# Designing a minibinder against a DUF7661 domain protein

The target was a DUF7661 domain-containing protein from Pseudomonadota.

Target sequence: MQELRFNIFGTLIAICGIPGAWRAFYLGAEGKRRPADFIVPDDISADALCEYLADLFHEEATPRNNTATQITAPACQP

Starting binder sequence: SEEEARIIREFLEEMIRLLEAVEAAGASEEARRRYKRIAREKGEEYIGGFESPEAYLILALLGRRNFSVKVLLKMLRWLLRRL

Predicted starting complex, target first:
Amino acid sequence: MQELRFNIFGTLIAICGIPGAWRAFYLGAEGKRRPADFIVPDDISADALCEYLADLFHEEATPRNNTATQITAPACQP
Amino acid sequence: SEEEARIIREFLEEMIRLLEAVEAAGASEEARRRYKRIAREKGEEYIGGFESPEAYLILALLGRRNFSVKVLLKMLRWLLRRL
Repeated sequence: MQELRFNIFGTLIAICGIPGAWRAFYLGAEGKRRPADFIVPDDISADALCEYLADLFHEEATPRNNTATQITAPACQP
Repeated sequence: SEEEARIIREFLEEMIRLLEAVEAAGASEEARRRYKRIAREKGEEYIGGFESPEAYLILALLGRRNFSVKVLLKMLRWLLRRL
């Protein structure tokens, strides 16, 4: 299973694994991973990840960063 | 079970109320440590033997060492809405 990346109101998040075994990370400079302080529930499918993250973080939206999107394939792979 | 779900819901409601109070008071390091101690003790007492996925997730969340009060509160509220 691949790494899925999201831009959630300006916060870059990586989700790795498969449903039931998701691992979440915040992405910093140059894609450096830090373990996230949230958990993805077992029943969230890959298709629902962006909506879940947007719901979880909706209060972080700002006028400058008001979108939540899945980032297409990264320019370089980990 | 239905009884376990009710107990989990009541526990979540209490943990959310306490965490809201911590946030409202400025989320000092001392208040956060006290909350984690209380949450761990009550979690083990009330839901520690439950085998449901919800109980497991709650205990995992409350057991994390480094947490943002806002993120934990979002997680607990999200869970309560699913119960």

All structures and outcomes here were computed rather than measured, and real binding may differ.

## V71T and R82K

The V71T/R82K variant was predicted to engage the target less strongly than the starting design, which remained the baseline (the best design so far). In binder helix 4, Val71 had packed against target Asp37 and Phe38, and Arg82 had formed a salt bridge with target Asp43. The variant could not be placed reliably, but threonine's hydroxyl may have been unwelcome beside an aromatic ring.

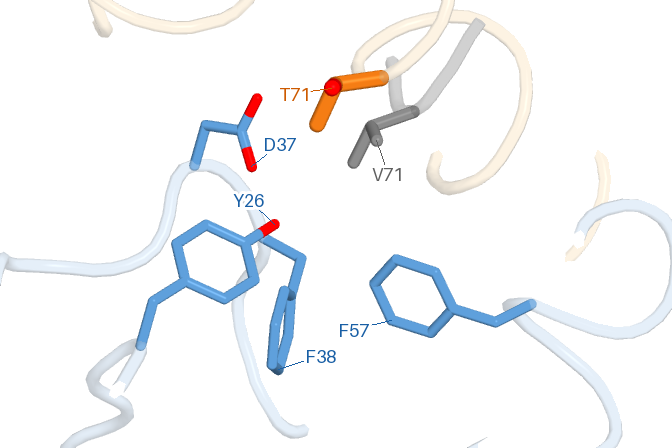
V71T overlaid on the baseline pose, with the old side chain gray, the new one orange, and target Tyr26, Asp37, Phe38 and Phe57 blue. Only one of the repeated predictions is pictured each time, with dashes for its possible hydrogen bonds; the discussion ignores those that don't recur across predictions.

## P53V, S68N and M75Q

Predicted affinity diminished with P53V, S68N and M75Q, and the baseline stood. Binder Pro53 in helix 3 had made no steady contact, while loop residue Ser68 had hydrogen-bonded through its backbone to target Asp37. Binder Met75 in helix 4 had rested against target Phe38, Ile39 and Leu56. A polar amide in that hydrophobic patch was a plausible cost, though no dependable pose emerged.

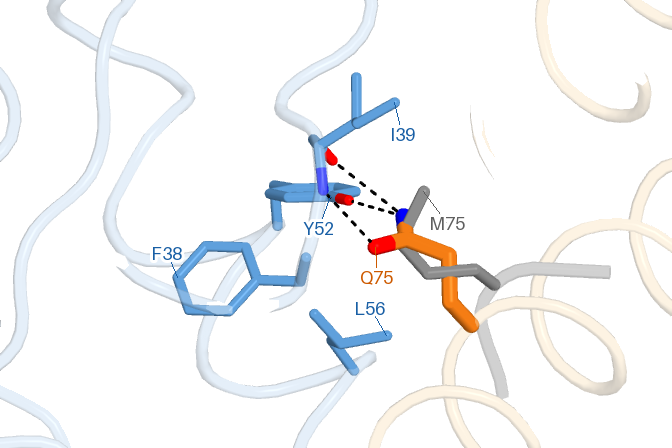
M75Q with target Phe38, Ile39, Tyr52 and Leu56.

## R64Y and K74W

The complex bearing R64Y and K74W was expected to be looser than the baseline complex. Binder Arg64, in the loop, had hydrogen-bonded to the backbone of target Ala36 and lain against Asp37 and Ile39. Binder Lys74 in helix 4 had touched target Leu56 and paired with Glu59. The new rings' positions were uncertain, but removing positive charges near an acidic surface may have hurt.

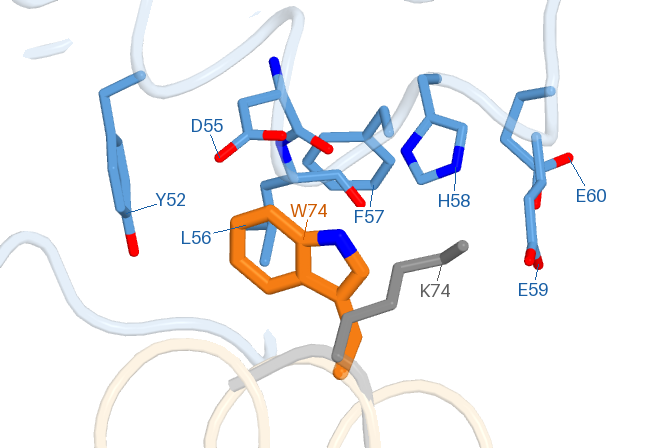
K74W overlaid on the baseline pose, near target Leu56, Glu59 and Glu60.

## L57F and S68Y

The L57F/S68Y form performed worse than the baseline in the prediction. Binder Leu57 in helix 3 had covered target Ile39 and Pro41, and the backbone of binder Ser68 had bonded to target Asp37. Phenylalanine preserved hydrophobic character, whereas tyrosine put a large ring at a small loop position. Without a trustworthy pose, the contacts could not explain the loss.

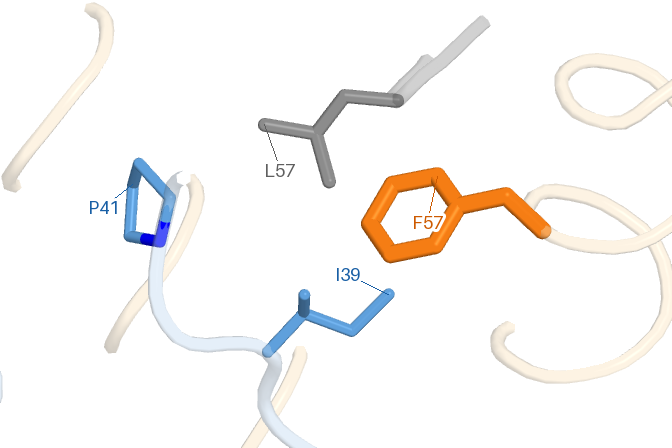
L57F overlaid on the baseline pose, beside target Ile39 and Pro41.

## M75Q and R82K

Following M75Q and R82K, the binder was predicted to bind more weakly, and its placement became uncertain. Glutamine is close to methionine in size, but its amide needs hydrogen-bond partners that the side chains of target Phe38, Ile39 and Leu56 cannot supply. Lysine kept the charge that had faced target Asp43, so M75Q seemed the likelier cause, although it was not isolated.

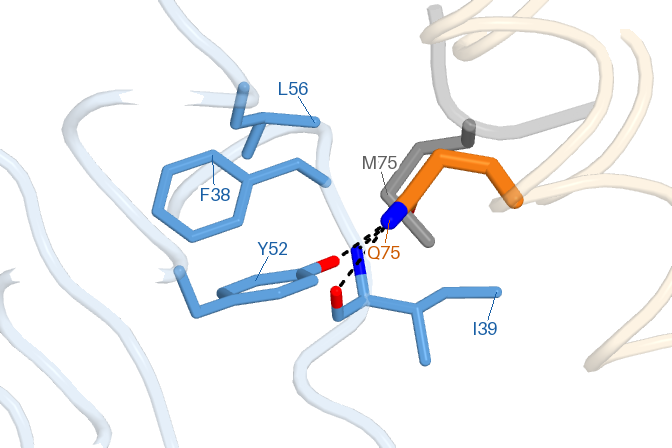
M75Q among target Phe38, Ile39, Tyr52 and Leu56.

## R64P and W78Q

The R64P/W78Q variant was modelled as engaging the target less strongly than the baseline did. Binder Trp78 in helix 4 had spread its ring over target Pro41, Ile44 and Tyr52, a surface that glutamine would probably cover poorly. Proline removed the arginine that had reached target Ala36, Asp37 and Ile39, and it may also have distorted the binder's loop. No clear binding arrangement was found.

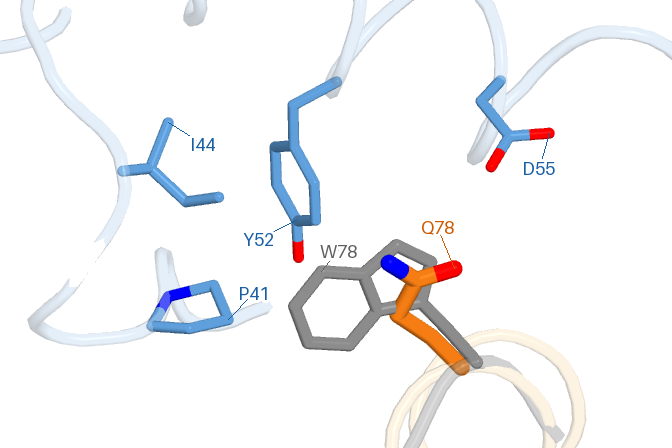
W78Q overlaid on the baseline pose, with target Pro41, Ile44, Tyr52 and Asp55.

## M75Y and R82K

With M75Y and R82K, computed affinity fell below the baseline's. The flexible binder Met75 had fitted among target Phe38, Ile39 and Leu56, where a rigid tyrosine ring may have been too bulky. Lysine could also have altered the salt bridge to target Asp43, but the pose was too doubtful to tell.

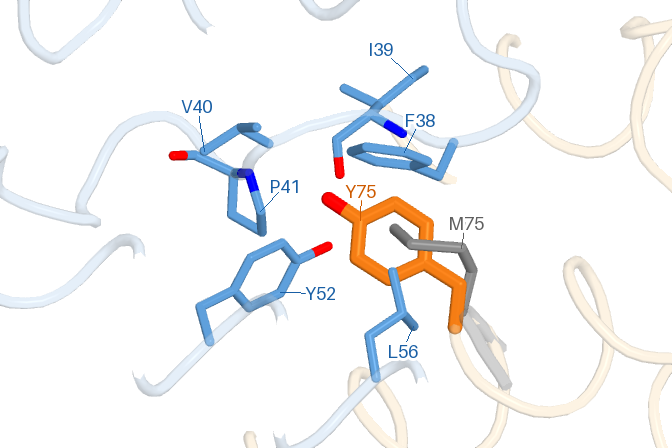
M75Y overlaid on the baseline pose, near target Phe38, Ile39, Tyr52 and Leu56.

## A60D, K74M and M75V

The complex carrying A60D, K74M and M75V was predicted to be looser than the baseline complex, with no settled geometry. Binder Ala60 in helix 3 had only grazed target Ile39, and aspartate brought a charge near that hydrophobic residue. Methionine could not reproduce the lysine's salt bridge to target Glu59, and valine was perhaps too short to span target Phe38, Ile39 and Leu56. Any of these could have contributed.

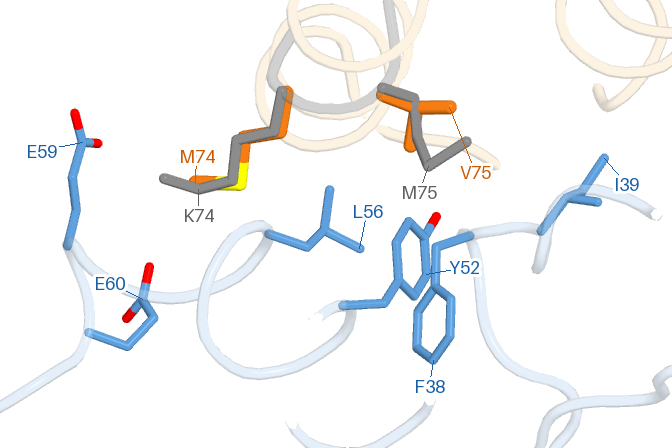
M75V and K74M overlaid on the baseline pose, with target Phe38, Ile39, Leu56 and Glu59.

## R64F and V71D

The R64F/V71D form was expected to perform worse than the baseline. Phenylalanine lacked the donor groups with which binder Arg64 had bonded to target Ala36. Aspartate put a negative charge where binder Val71 had met target Asp37 and Phe38. Repulsion and charge burial were both plausible, though the new contacts could not be established.

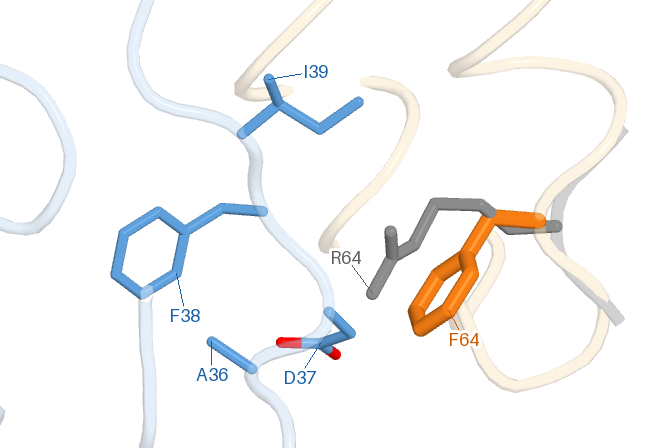
R64F overlaid on the baseline pose, beside target Ala36, Asp37, Phe38 and Ile39.

## W78I and R82H

Following W78I and R82H, modelled binding was weaker, so the starting design was still the baseline. Isoleucine offered much less surface than tryptophan for target Pro41, Ile44 and Tyr52, and histidine, short and mostly neutral, was an unlikely salt-bridge partner for target Asp43. Either might have mattered, and no reliable pose distinguished them.

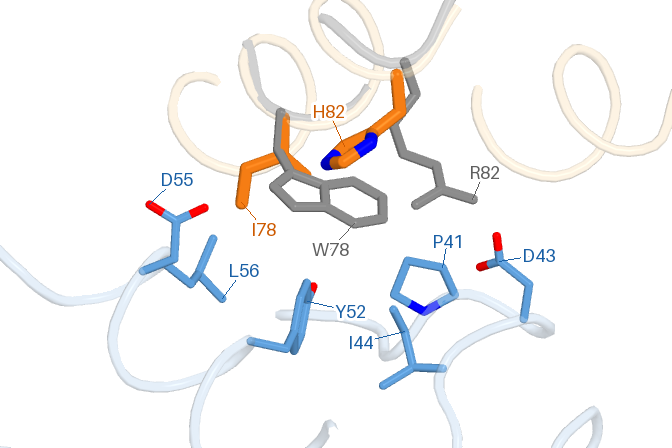
W78I and R82H overlaid on the baseline pose, with target Pro41, Asp43, Ile44 and Tyr52.

## L57F, L61V and V71M

The L57F/L61V/V71M variant was predicted to engage the target far more strongly than the baseline did, and it became the new baseline. In binder helix 3, Phe57 kept the contacts with target Ile39 and Pro41, and the smaller Val61 still met Ile39. Binder Met71 retained target Asp37 and Phe38 and also reached the target's own Phe57.

Fuller hydrophobic packing probably helped, although no single replacement could be credited. Binder Arg64 lost its hydrogen bond to target Ala36, and binder Arg82 its salt bridge to target Asp43, suggesting that neither interaction was essential.

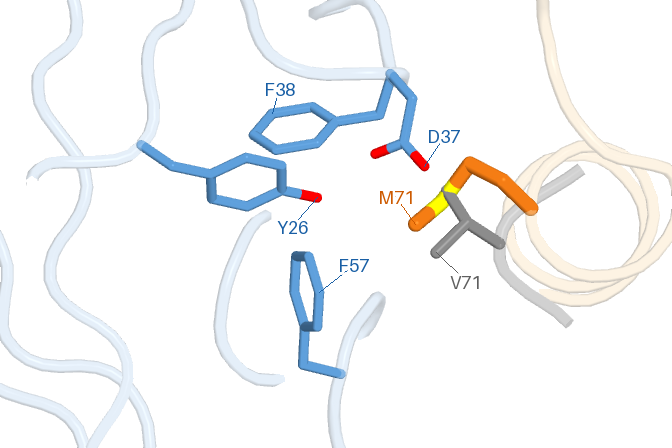
V71M with target Tyr26, Asp37, Phe38 and Phe57.

## F57K, F67I and R82K

Predicted affinity declined with F57K, F67I and R82K, and they were not kept. Binder Lys57 traded packing against target Ile39 and Pro41 for a salt bridge with Asp43. In the binder's loop, Phe67 had covered target Asp37, Phe38 and Ile39, whereas Ile67 merely brushed Asp37. Binder Lys82 preserved the salt bridge to target Asp55 that Arg82 made in this baseline.

Binder Val61 also lost target Ile39, while binder Arg64 gained contact with it and hydrogen bonds to the backbone of target Ala36 and Asp37. The added polar interactions apparently did not make up for the lost packing.

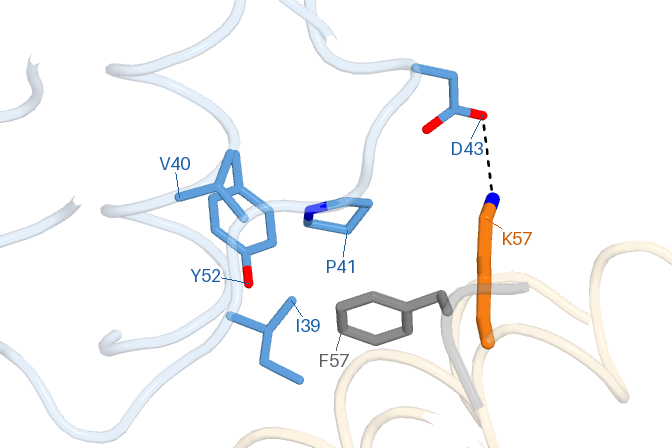
F57K near target Ile39, Pro41 and Asp43.

## Y56R and K74R

The complex bearing Y56R and K74R was predicted to be far tighter than the baseline complex, and both replacements were carried forward. In the baseline, binder Lys74 had touched target Leu56 and formed a salt bridge with Glu60. Arg74 kept both interactions and also packed against Glu60, perhaps because its guanidinium group is broader. Binder position 56 in helix 3 made no steady contact before or after, but an effect through overall charge or helix stability could not be excluded.

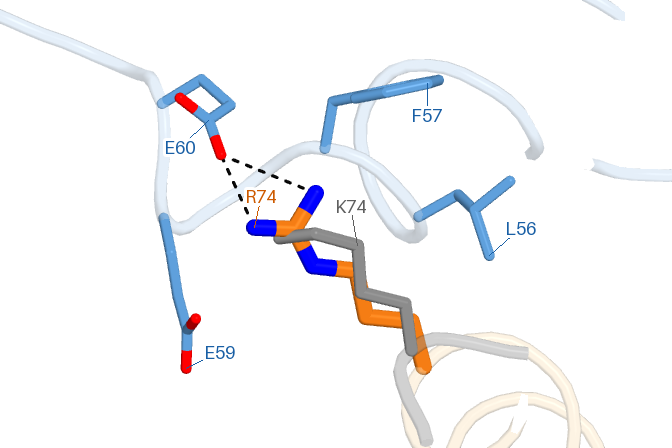
K74R with target Leu56, Phe57, Glu59 and Glu60.

## V61R and F67D

The V61R/F67D form was predicted to perform far worse than the new baseline, and it could not be positioned with confidence. Binder Val61 and Phe67 had both covered target Ile39, with Phe67 extending over Asp37 and Phe38. Charged side chains were probably costly to bury there, and aspartate may also have repelled target Asp37.

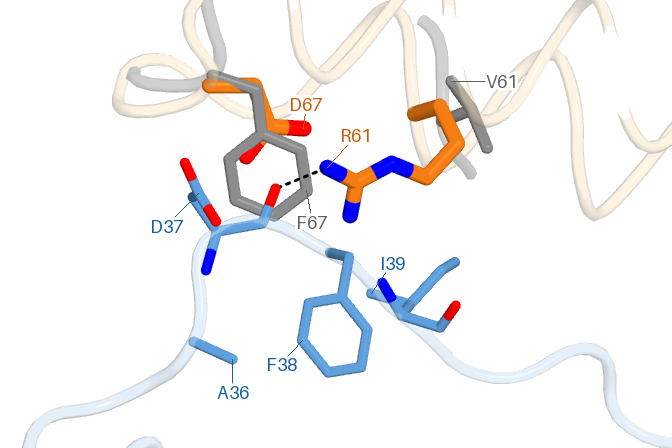
F67D and V61R with target Ala36, Asp37, Phe38 and Ile39.

## M75A and W78Y

Following M75A and W78Y, the binder was expected to bind far more weakly than the baseline. Alanine removed most of the side chain that had lain against target Phe38, Ile39 and Leu56. Tyrosine offered a smaller ring than the tryptophan that had spanned target Pro41, Ile44, Tyr52 and Asp55. Together they may have left the interface underfilled, though the pose was unresolved.

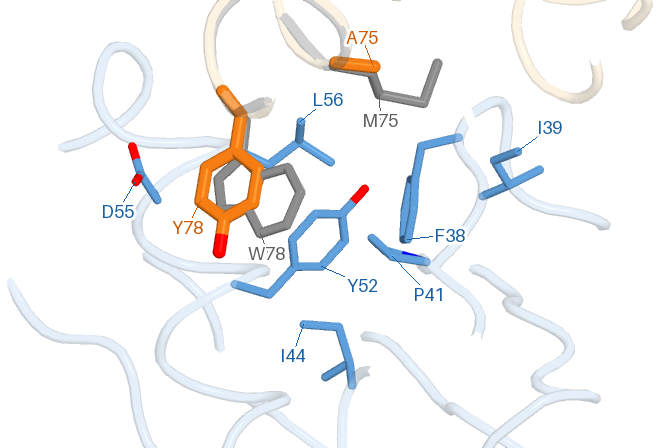
W78Y and M75A overlaid on the baseline pose, near target Phe38, Ile39, Pro41, Tyr52 and Leu56.

## R74V and R81Y

The R74V/R81Y variant was computed to engage the target far less strongly than the baseline did, and it was dropped. Binder Arg74 had lain against target Leu56 and paired with Glu60, whereas binder Arg81 in helix 4 had only skimmed target Asp55. Lost charge and reach at position 74 seemed the likelier cause, but there was no credible pose to support this.

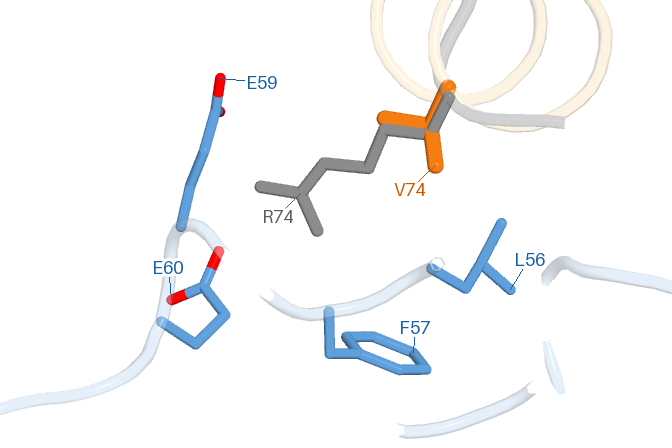
R74V overlaid on the baseline pose, with target Leu56, Phe57, Glu59 and Glu60.

## The final design and what the predictions favored

The best design carried L57F, L61V, V71M, Y56R and K74R. It was predicted to bind far better than the starting design, with a confidently modelled interface.

Final binder sequence: SEEEARIIREFLEEMIRLLEAVEAAGASEEARRRYKRIAREKGEEYIGGFESPEARFILAVLGRRNFSVKMLLRMLRWLLRRL

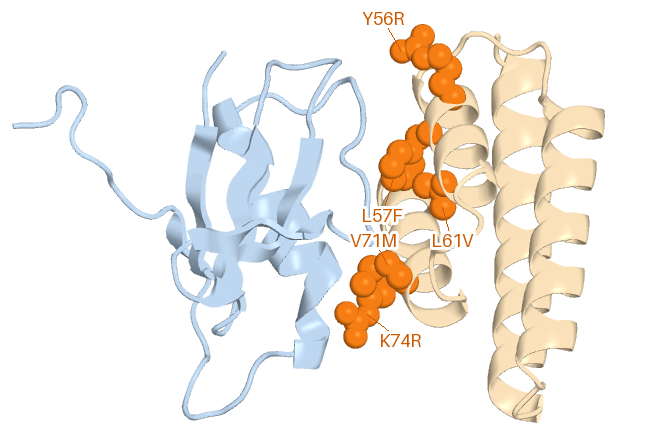
The final complex, with the target pale blue, the binder pale orange and the side chains that differ from the start as orange spheres.

The predictions favored broad hydrophobic coverage around target Phe38, Ile39 and Pro41. On the binder, this meant aromatic rings at positions 57 and 67, an aliphatic residue at 61, and flexible methionines at 71 and 75, which also reached target Phe57 and Leu56, respectively. The large ring of binder Trp78 extended the coverage to target Ile44, Tyr52 and Asp55. Binder position 74 did best with a long, positive side chain, the arginine that lay against target Leu56 and paired with Glu60.

The predictions disfavored variants that put polar or charged residues into this hydrophobic cluster, replaced binder Met75 or Trp78, or removed the charge at 74. Peripheral hydrogen bonds and salt bridges appeared to be poor substitutes for packing. Because every variant combined replacements, the preference at each position remained an inference.